# Designing a nanobody against a bacterial DUF4911 domain-containing protein

The target, a bacterial DUF4911 domain-containing protein: MPINETKIYHIKVIRNDISYLRWTIESYDGMAVVSTLDPKAALLEIKVAAGCENIFINLIRSLIQHEHIQIDLGCNIL

The starting nanobody, numbered sequentially like the target: EVQLVESGGGTVQPGGSLRLSCEVSGTGYITLNLGWDRQAPGKQRELVATIDTNGNTNYADSVKGRFAISRDKDKNTVYLEMNNLKPEDTAVYYCDVFLVIRSTGRAEISWGQGTQVTVSS

The predicted pose of the binder on its target:
């Protein structure tokens, strides 16, 4: 199975949450790299390291459930 | 819209086993992962087990080695096999889906109505 591929996610959040989200994601050593693609639209690109996708998805789940952060993942249409 | 229907709860003696089922249906969303939560009286809801779209699983320490999560992609059904049940496993068990709504792109968690598991001492 191809588990060595970097996975790219595009997410939108409320602008005020950009700094917190970036800081939180980057605190996980080696998990992901965050880039702001459009600061006006609060569009972020997150490159998740191979093998870290499960950790990343569970982090997003926790942010929604416990931190009540609104996250739009629609840019990642499957 | 997602719909989650749990079944398989009941009363069992300590050391017993139960198998919970959750039928997941509906359209308009993309599944990120699935799982089971539980809430015991006087306690906060806790995540018990998750399974992602690749079949990778994760468990709470309190149930590791005793519980097994699995899914049947053909039936869109999630299972929780619970073995060696203890009185502290008594709780309402909720099936959950972490999903993205296609129309809005919003990520959210949806839970079923829950099924009672009681382990009588």
């Amino acid at each position: 199975m191809p588990i060595n591929e970097t996975k790219i996610y595009h997410i939108k959040v409320i602008r005020n949450d950009i700094s917190y989200l970036r800081w939180t994601i980057e605190s996980y050593d080696g998990m992901a790299v965050v880039s702001t693609l459009d600061p006006k639209a609060a569009l972020l690109e997150i490159k998740v390291a191979a093998g870290c996708e499960n950790i990343f998805i569970n982090l997003i789940r926790s942010l929604i459930q416990h931190e009540h952060i609104q996250i739009d993942l629609g840019c990642n249409i499957l | 819209e997602v719909q989650l229907v749990e079944s398989g709860g009941g009363t069992v003696q300590p050391g017993g086993s139960l198998r919970l089922s959750c039928e997941v249906s509906g359209t308009g969303y993309i599944t990120l992962n699935l799982g089971w939560d539980r809430q015991a009286p006087g306690k906060q809801r806790e995540l018990v087990a998750t399974i992602d779209t690749n079949g990778n699983t994760n468990y709470a320490d309190s149930v590791k080695g005793r519980f097994a999560i699995s899914r049947d992609k053909d039936k869109n059904t999630v299972y929780l096999e619970m073995n060696n049940l203890k009185p502290e496993d008594t709780a309402v068990y909720y099936c959950d889906v972490f999903l993205v709504i296609r129309s809005t792109g919003r990520a959210e968690i949806s839970w079923g109505q829950g099924t009672q598991v009681t382990v009588s001492s």

All structures and binding effects here are model predictions, and experiments might show something different.

## 1. Phe98His

What happens when the binder's CDR3 takes the mutation Phe98His?

Prediction: The candidate comes out far behind the starting design, which remains the template, or best design so far. Phe98 rests against Ile57, Ile60, Arg61 and Ile64 on a target helix. With histidine, no reliable binding mode emerges, perhaps because a polar ring suits this largely hydrophobic patch poorly.

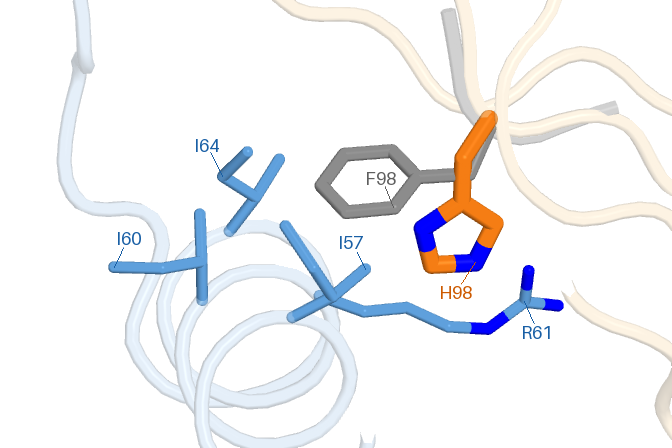
Phe98His overlaid on the template's pose near target Ile57, Ile60, Arg61 and Ile64, with the old side chain gray, the new one orange and target residues blue. Only one of the repeated predictions is pictured each time, with dashes for its possible hydrogen bonds; the text counts only contacts that most of the models share.

## 2. Phe98Arg

How does Phe98Arg fare at the same position?

Prediction: It is expected to be very harmful, leaving the complex uncertain. Arginine would probably put a positive charge among the target's isoleucines and beside its positive Arg61.

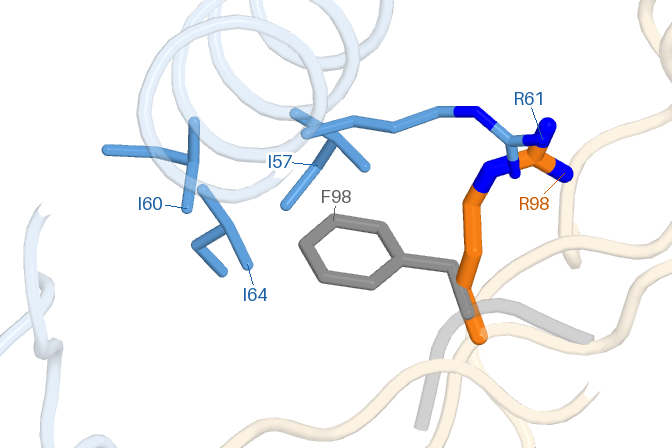
Phe98Arg overlaid on the template's pose beside target Ile57, Ile60, Arg61 and Ile64.

## 3. Asp52Leu

What does Asp52Leu do in CDR2?

Prediction: The mutation is predicted to be harmless but no help, so the template stays. Aspartate only grazes target Asn54, whereas leucine lies against Glu53, Asn54 and Ile57. The added contact brings no evident gain, possibly because much of that surface is polar.

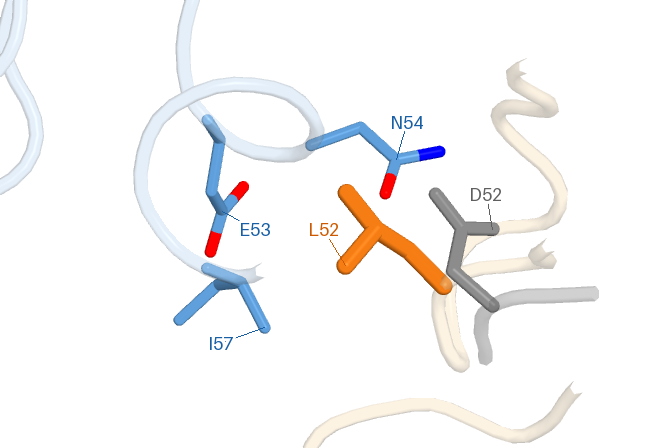
Asp52Leu with target Glu53, Asn54 and Ile57.

## 4. Asp96Lys + Val100Ile

What follows from pairing Asp96Lys + Val100Ile in CDR3?

Prediction: The pair greatly impairs modelled binding, and the nanobody has no dependable placement. In the template, Asp96 forms a salt bridge with target Arg61, and Val100 touches target Leu73. Lysine could turn attraction into repulsion, though the bulkier isoleucine may also contribute.

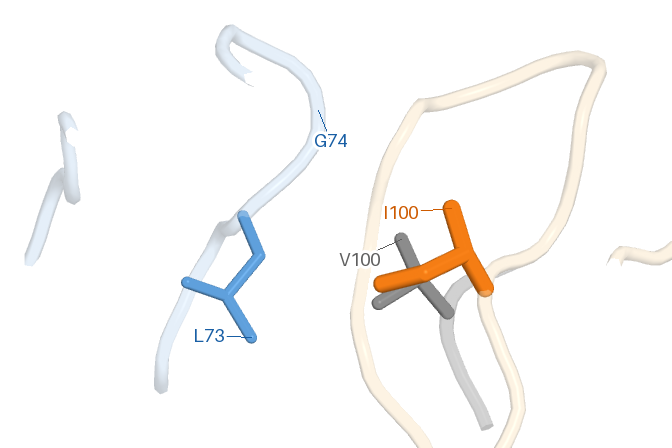
Val100Ile overlaid on the template's pose near target Leu73 and Gly74.

## 5. Asp96Asn + Ala107Arg

How does a candidate with Asp96Asn + Ala107Arg compare?

Prediction: It falls far behind, without a credible pose. Asparagine removes the charge facing target Arg61. Binder Ala107 makes a backbone hydrogen bond with target Ile71 and touches Leu73, a nonpolar setting that may suit arginine badly. The two effects cannot be separated.

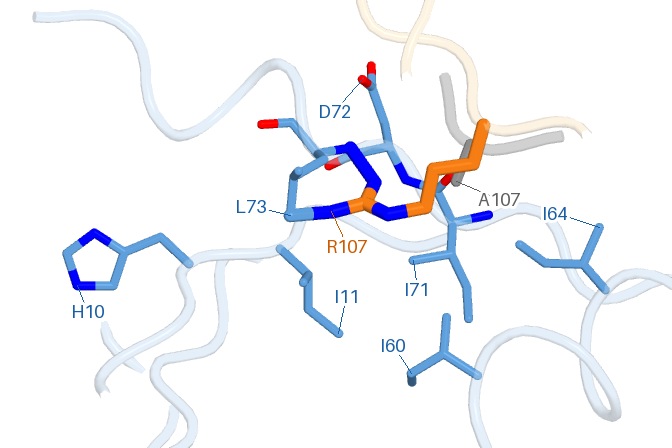
Ala107Arg amid target residues including Ile11, Ile64, Ile71 and Leu73.

## 6. Phe98Tyr + Gly105Ala

What is the effect of two small additions to CDR3, Phe98Tyr + Gly105Ala?

Prediction: Together they are predicted to be very harmful, and the pose becomes unreliable. Tyrosine adds a hydroxyl to the ring that meets the target helix. Alanine adds a methyl where the binder's backbone hydrogen-bonds to target Leu73 and Gly74. This candidate alone cannot tell us which matters.

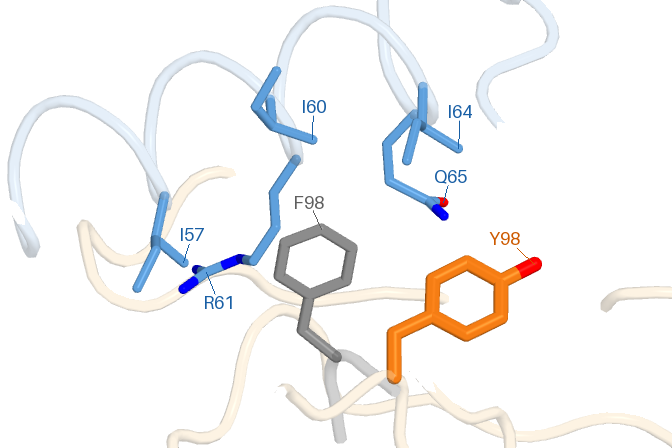
Phe98Tyr near target Ile57, Ile60, Arg61, Ile64 and Gln65.

## 7. Phe98Asp

What about an acidic side chain, with Phe98Asp?

Prediction: Computed binding is severely impaired, with no convincing complex. Although aspartate could in principle attract target Arg61, it is probably too short and polar to replace the ring against the neighboring isoleucines.

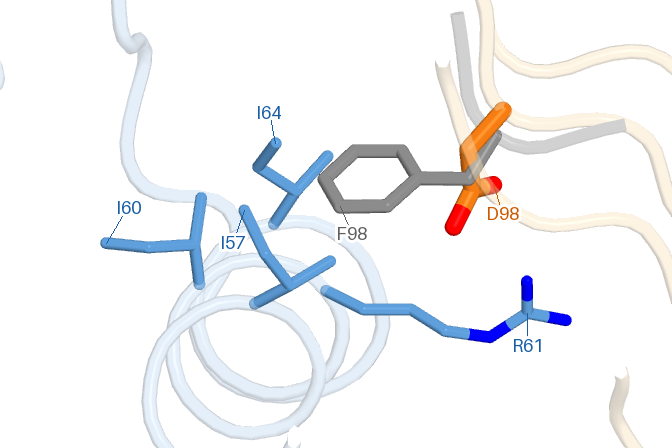
Phe98Asp overlaid on the template's pose beside target Ile57, Ile60, Arg61 and Ile64.

## 8. Asn58His + Gly105Thr

How does the binder respond to Asn58His + Gly105Thr, in CDR2 and CDR3?

Prediction: The candidate comes out ahead and becomes the template. The binder's Asn58 only brushes the target's own Asn58, and histidine lightly touches both that residue and Asn54. Thr105 keeps the backbone hydrogen bond to target Leu73 but not the one to Gly74, while binder Leu32 gains contact with target Ile57. These shifts do not clearly explain the gain, and neither mutation can claim it alone.

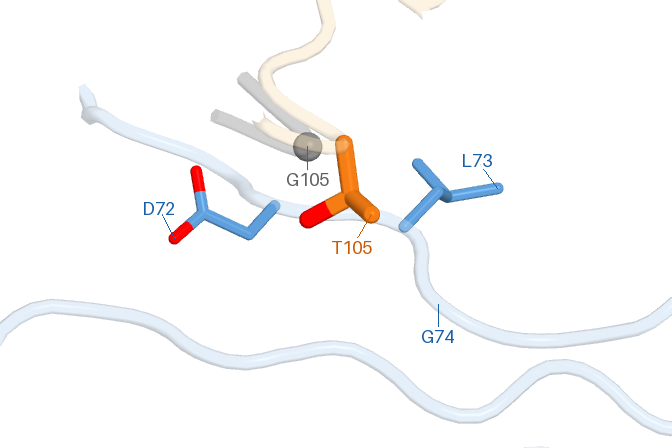
Gly105Thr with target Asp72, Leu73 and Gly74.

## 9. Arg106Ser

What does shortening a CDR3 side chain through Arg106Ser do?

Prediction: It is predicted to be harmful, and the template stays. Arg106 forms a salt bridge with target Asp72, whereas serine only skims Ile71. Binder Thr105 picks up a hydrogen bond to Asp72, and binder Leu32 leaves target Ile57. The new bond apparently cannot make up for the lost contacts.

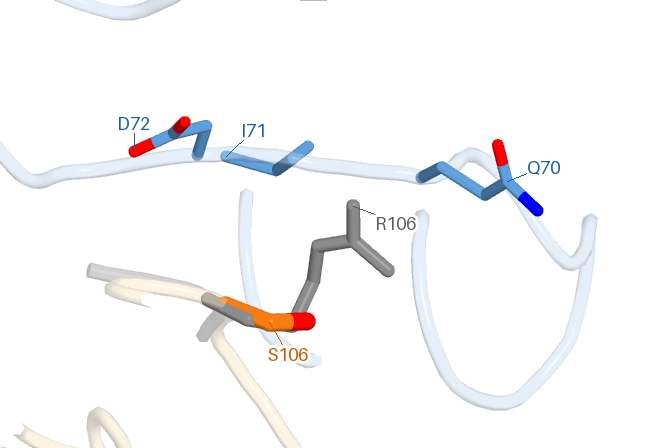
Arg106Ser with target Gln70, Ile71 and Asp72.

## 10. Ile30Leu + Ile109Phe

Where does Ile30Leu + Ile109Phe, in CDR1 and CDR3, leave the design?

Prediction: It ends up far behind, with no trustworthy pose. Binder Ile30 has no consistent target contact in this template, while Ile109 sits against target Arg61 and Gln65. Crowding by the larger ring is plausible, but it is not tested alone.

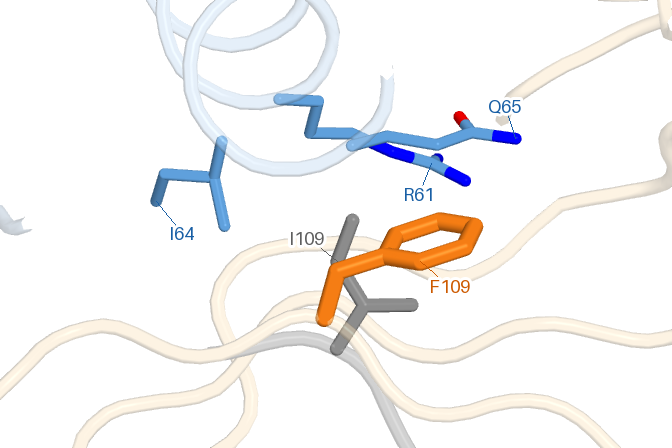
Ile109Phe near target Arg61, Ile64 and Gln65.

## 11. Ile30Ser + Asn56Tyr

What comes of Ile30Ser + Asn56Tyr, in CDR1 and CDR2?

Prediction: The pair is expected to do great harm, leaving the binding mode unresolved. Binder Ile30 makes no lasting contact and Asn56 only grazes target Asn54, so the contacts do not explain the result.

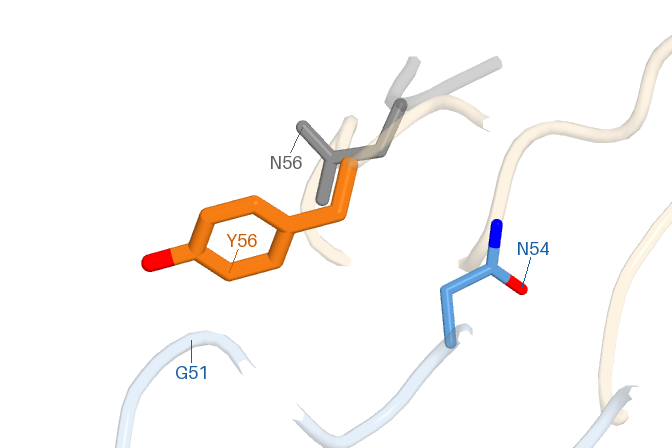
Asn56Tyr near target Gly51 and Asn54.

## 12. Phe98Ile + Arg106His

How does CDR3 respond to Phe98Ile + Arg106His?

Prediction: Modelled binding suffers badly, and no firm pose remains. Isoleucine is hydrophobic but lacks the flat ring that covers the target helix, and mostly neutral histidine is unlikely to keep the salt bridge to target Asp72. Either could be responsible.

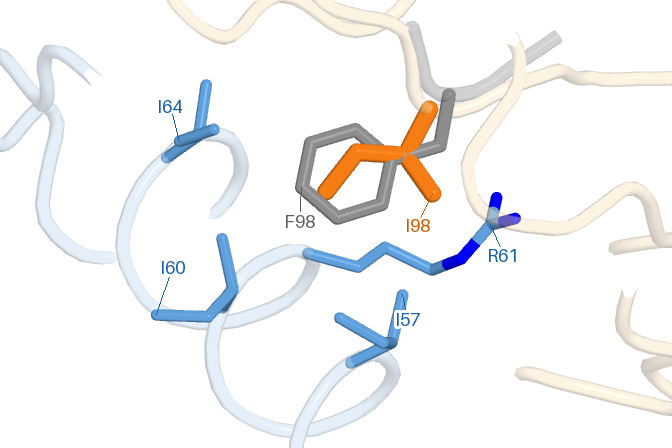
Phe98Ile beside target Ile57, Ile60, Arg61 and Ile64.

## 13. Phe98Tyr

What does Phe98Tyr do on its own?

Prediction: It comes out far behind, with an uncertain complex. One extra hydroxyl is enough, which suggests that the patch around target Ile57, Ile60 and Ile64 offers it too little room or no hydrogen-bond partner.

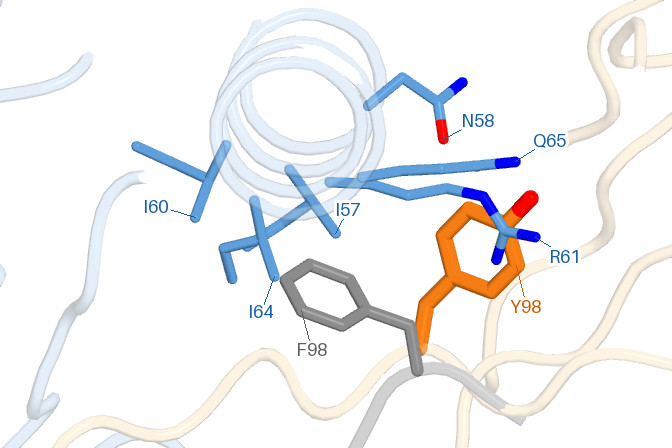
Phe98Tyr overlaid on the template's pose near target residues including Ile57, Ile60, Arg61 and Ile64.

## 14. Asp96Gln

What is the effect of Asp96Gln alone?

Prediction: It is predicted to make little difference, and the template is unchanged. The salt bridge to target Arg61 gives way to a faint contact, and binder Thr50 loses its hydrogen bond to target Asn58. A negative charge at binder position 96 therefore seems dispensable.

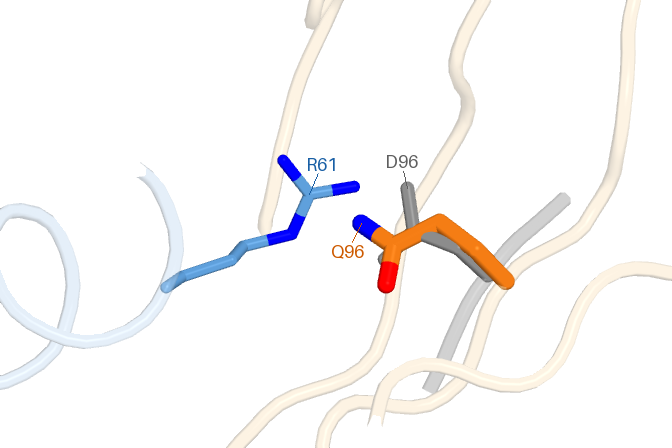
Asp96Gln with target Arg61.

## 15. Ala107Met

How does a longer side chain, through Ala107Met, fare in CDR3?

Prediction: It is predicted to improve binding, and this candidate becomes the template. Methionine keeps the backbone hydrogen bond to target Ile71 and adds packing against Ile71 and Leu73. Binder Thr105 and Arg106 gain contacts with target Leu73 and Asp72 respectively, although binder Leu32 loses target Ile57. A flexible, nonpolar chain probably fills space that alanine leaves empty.

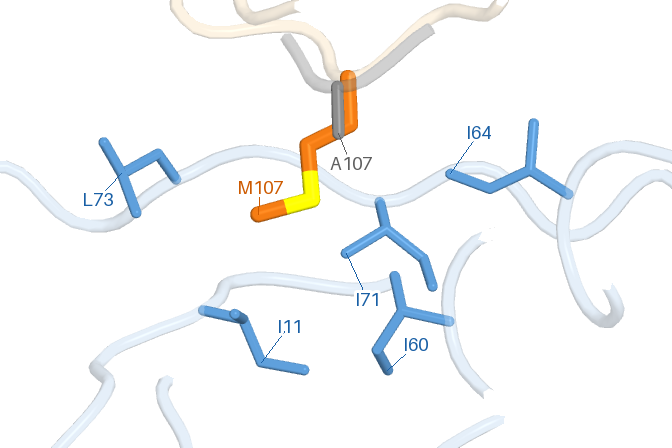
Ala107Met among target Ile11, Ile60, Ile64, Ile71 and Leu73.

## 16. Asp96Ser

What happens when this template takes Asp96Ser?

Prediction: The mutation is predicted to be helpful and is carried into the new template. A hydrogen bond to target Arg61 replaces the salt bridge, and binder Asn33 loses its own bond to that arginine. These contacts do not obviously explain the gain. Framework Asp37 also pairs with Arg61, so serine may offer a polar partner without the cost of burying a second charge.

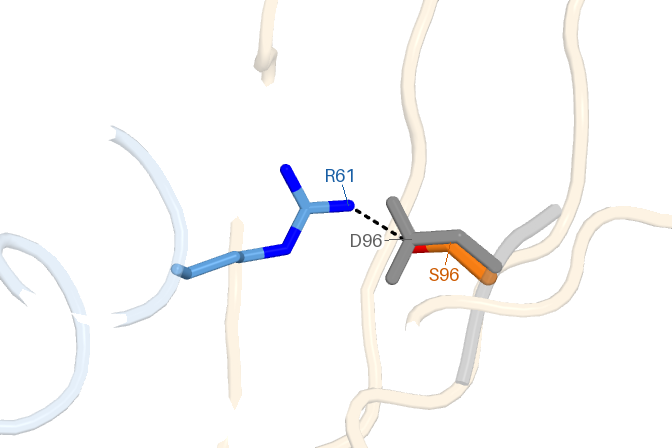
Asp96Ser with target Arg61.

## 17. Phe98Tyr

How does Phe98Tyr fare alongside Ser96 and Met107?

Prediction: It again comes out far behind, with no reliable pose. Phe98 still lies on target Ile57, Ile60, Arg61 and Ile64, and the other mutations apparently do nothing to accommodate a hydroxyl there.

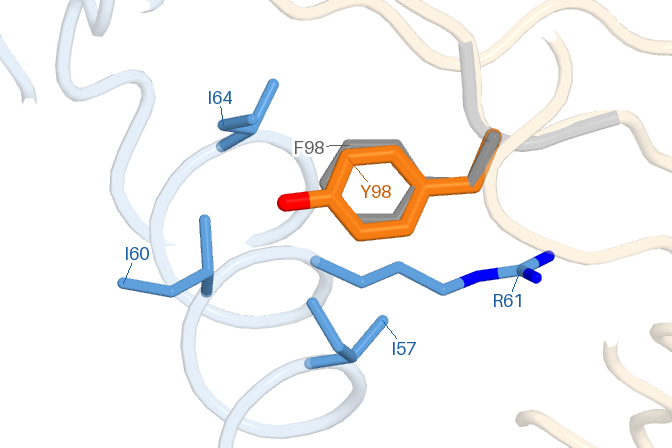
Phe98Tyr beside target Ile57, Ile60, Arg61 and Ile64.

## 18. Thr50Ile + Ser96Arg

What results from Thr50Ile + Ser96Arg, in CDR2 and CDR3?

Prediction: The pair is expected to impair binding severely, and the nanobody's placement becomes doubtful. Isoleucine lacks the hydroxyl with which Thr50 bonds to target Asn58. Arginine replaces a hydrogen-bond partner of target Arg61 with a like charge. Repulsion would also fit the earlier lysine candidate, but neither case isolates it.

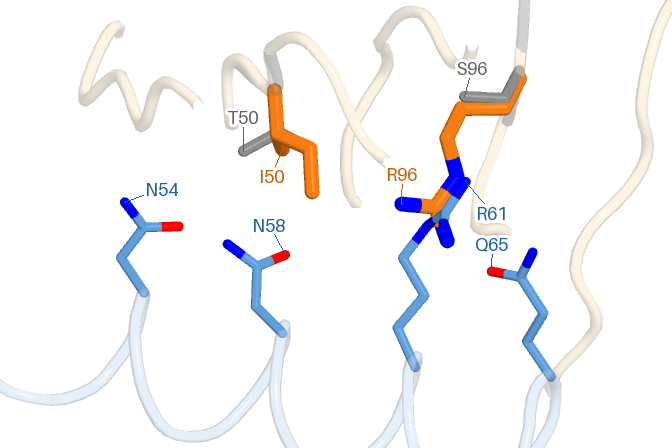
Thr50Ile + Ser96Arg overlaid on the template's pose near target Asn54, Asn58, Arg61 and Gln65.

## 19. Thr105Asn

What does exchanging polar residues through Thr105Asn do?

Prediction: It is harmless in the prediction but brings no gain, so threonine stays. Asparagine keeps the backbone pairing and packing with target Leu73, losing only threonine's additional hydrogen bond to that residue's backbone. That bond appears to matter little.

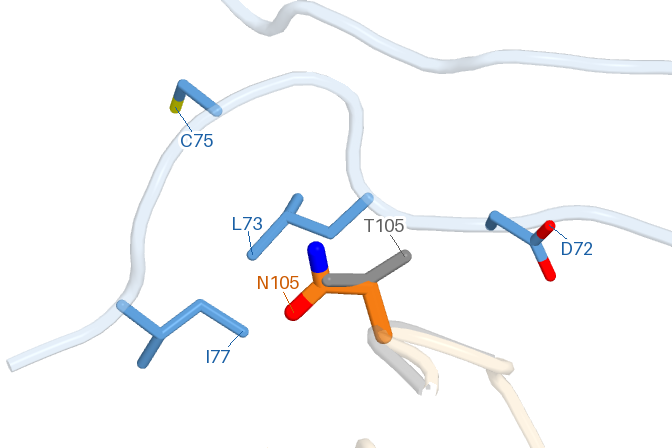
Thr105Asn with target Asp72, Leu73, Cys75 and Ile77.

## The final design

The best design carries Asn58His + Asp96Ser + Gly105Thr + Ala107Met. It comes out far ahead of the start in the prediction, with a confidently modelled interface.

Its sequence: EVQLVESGGGTVQPGGSLRLSCEVSGTGYITLNLGWDRQAPGKQRELVATIDTNGNTHYADSVKGRFAISRDKDKNTVYLEMNNLKPEDTAVYYCSVFLVIRSTTRMEISWGQGTQVTVSS

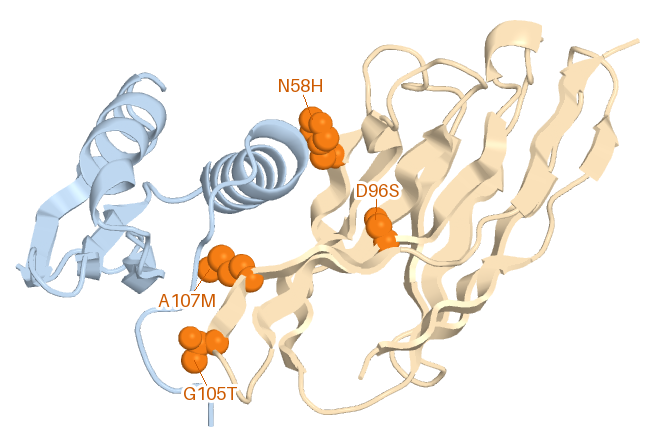
The final complex, with the target pale blue, the binder pale orange and the mutated side chains as orange spheres.

## What this target wants from a binder

On the target helix, the predictions favor phenylalanine at binder position 98, covering Ile57, Ile60, Arg61 and Ile64. Histidine, arginine, aspartate and even tyrosine each do great harm. Opposite target Arg61, the best design pairs binder Asp37 with a small, neutral Ser96. Lysine or arginine at 96 is best avoided, though each is seen only with a second mutation.

Along the target's Ile71 to Leu73 loop, the predictions favor backbone hydrogen bonds from binder positions 105 and 107, threonine or asparagine at 105, arginine at 106 facing target Asp72, and nonpolar methionine at 107.

The remaining support is less well tested: binder Val100 on target Leu73, binder Ile109 and Trp111 around target Gln65, and hydrogen bonds from binder Asn33 and Thr50 to target Asn58 and from binder Thr57 to target Asn54. Extra contact alone, as with Asp52Leu, brings no predicted benefit.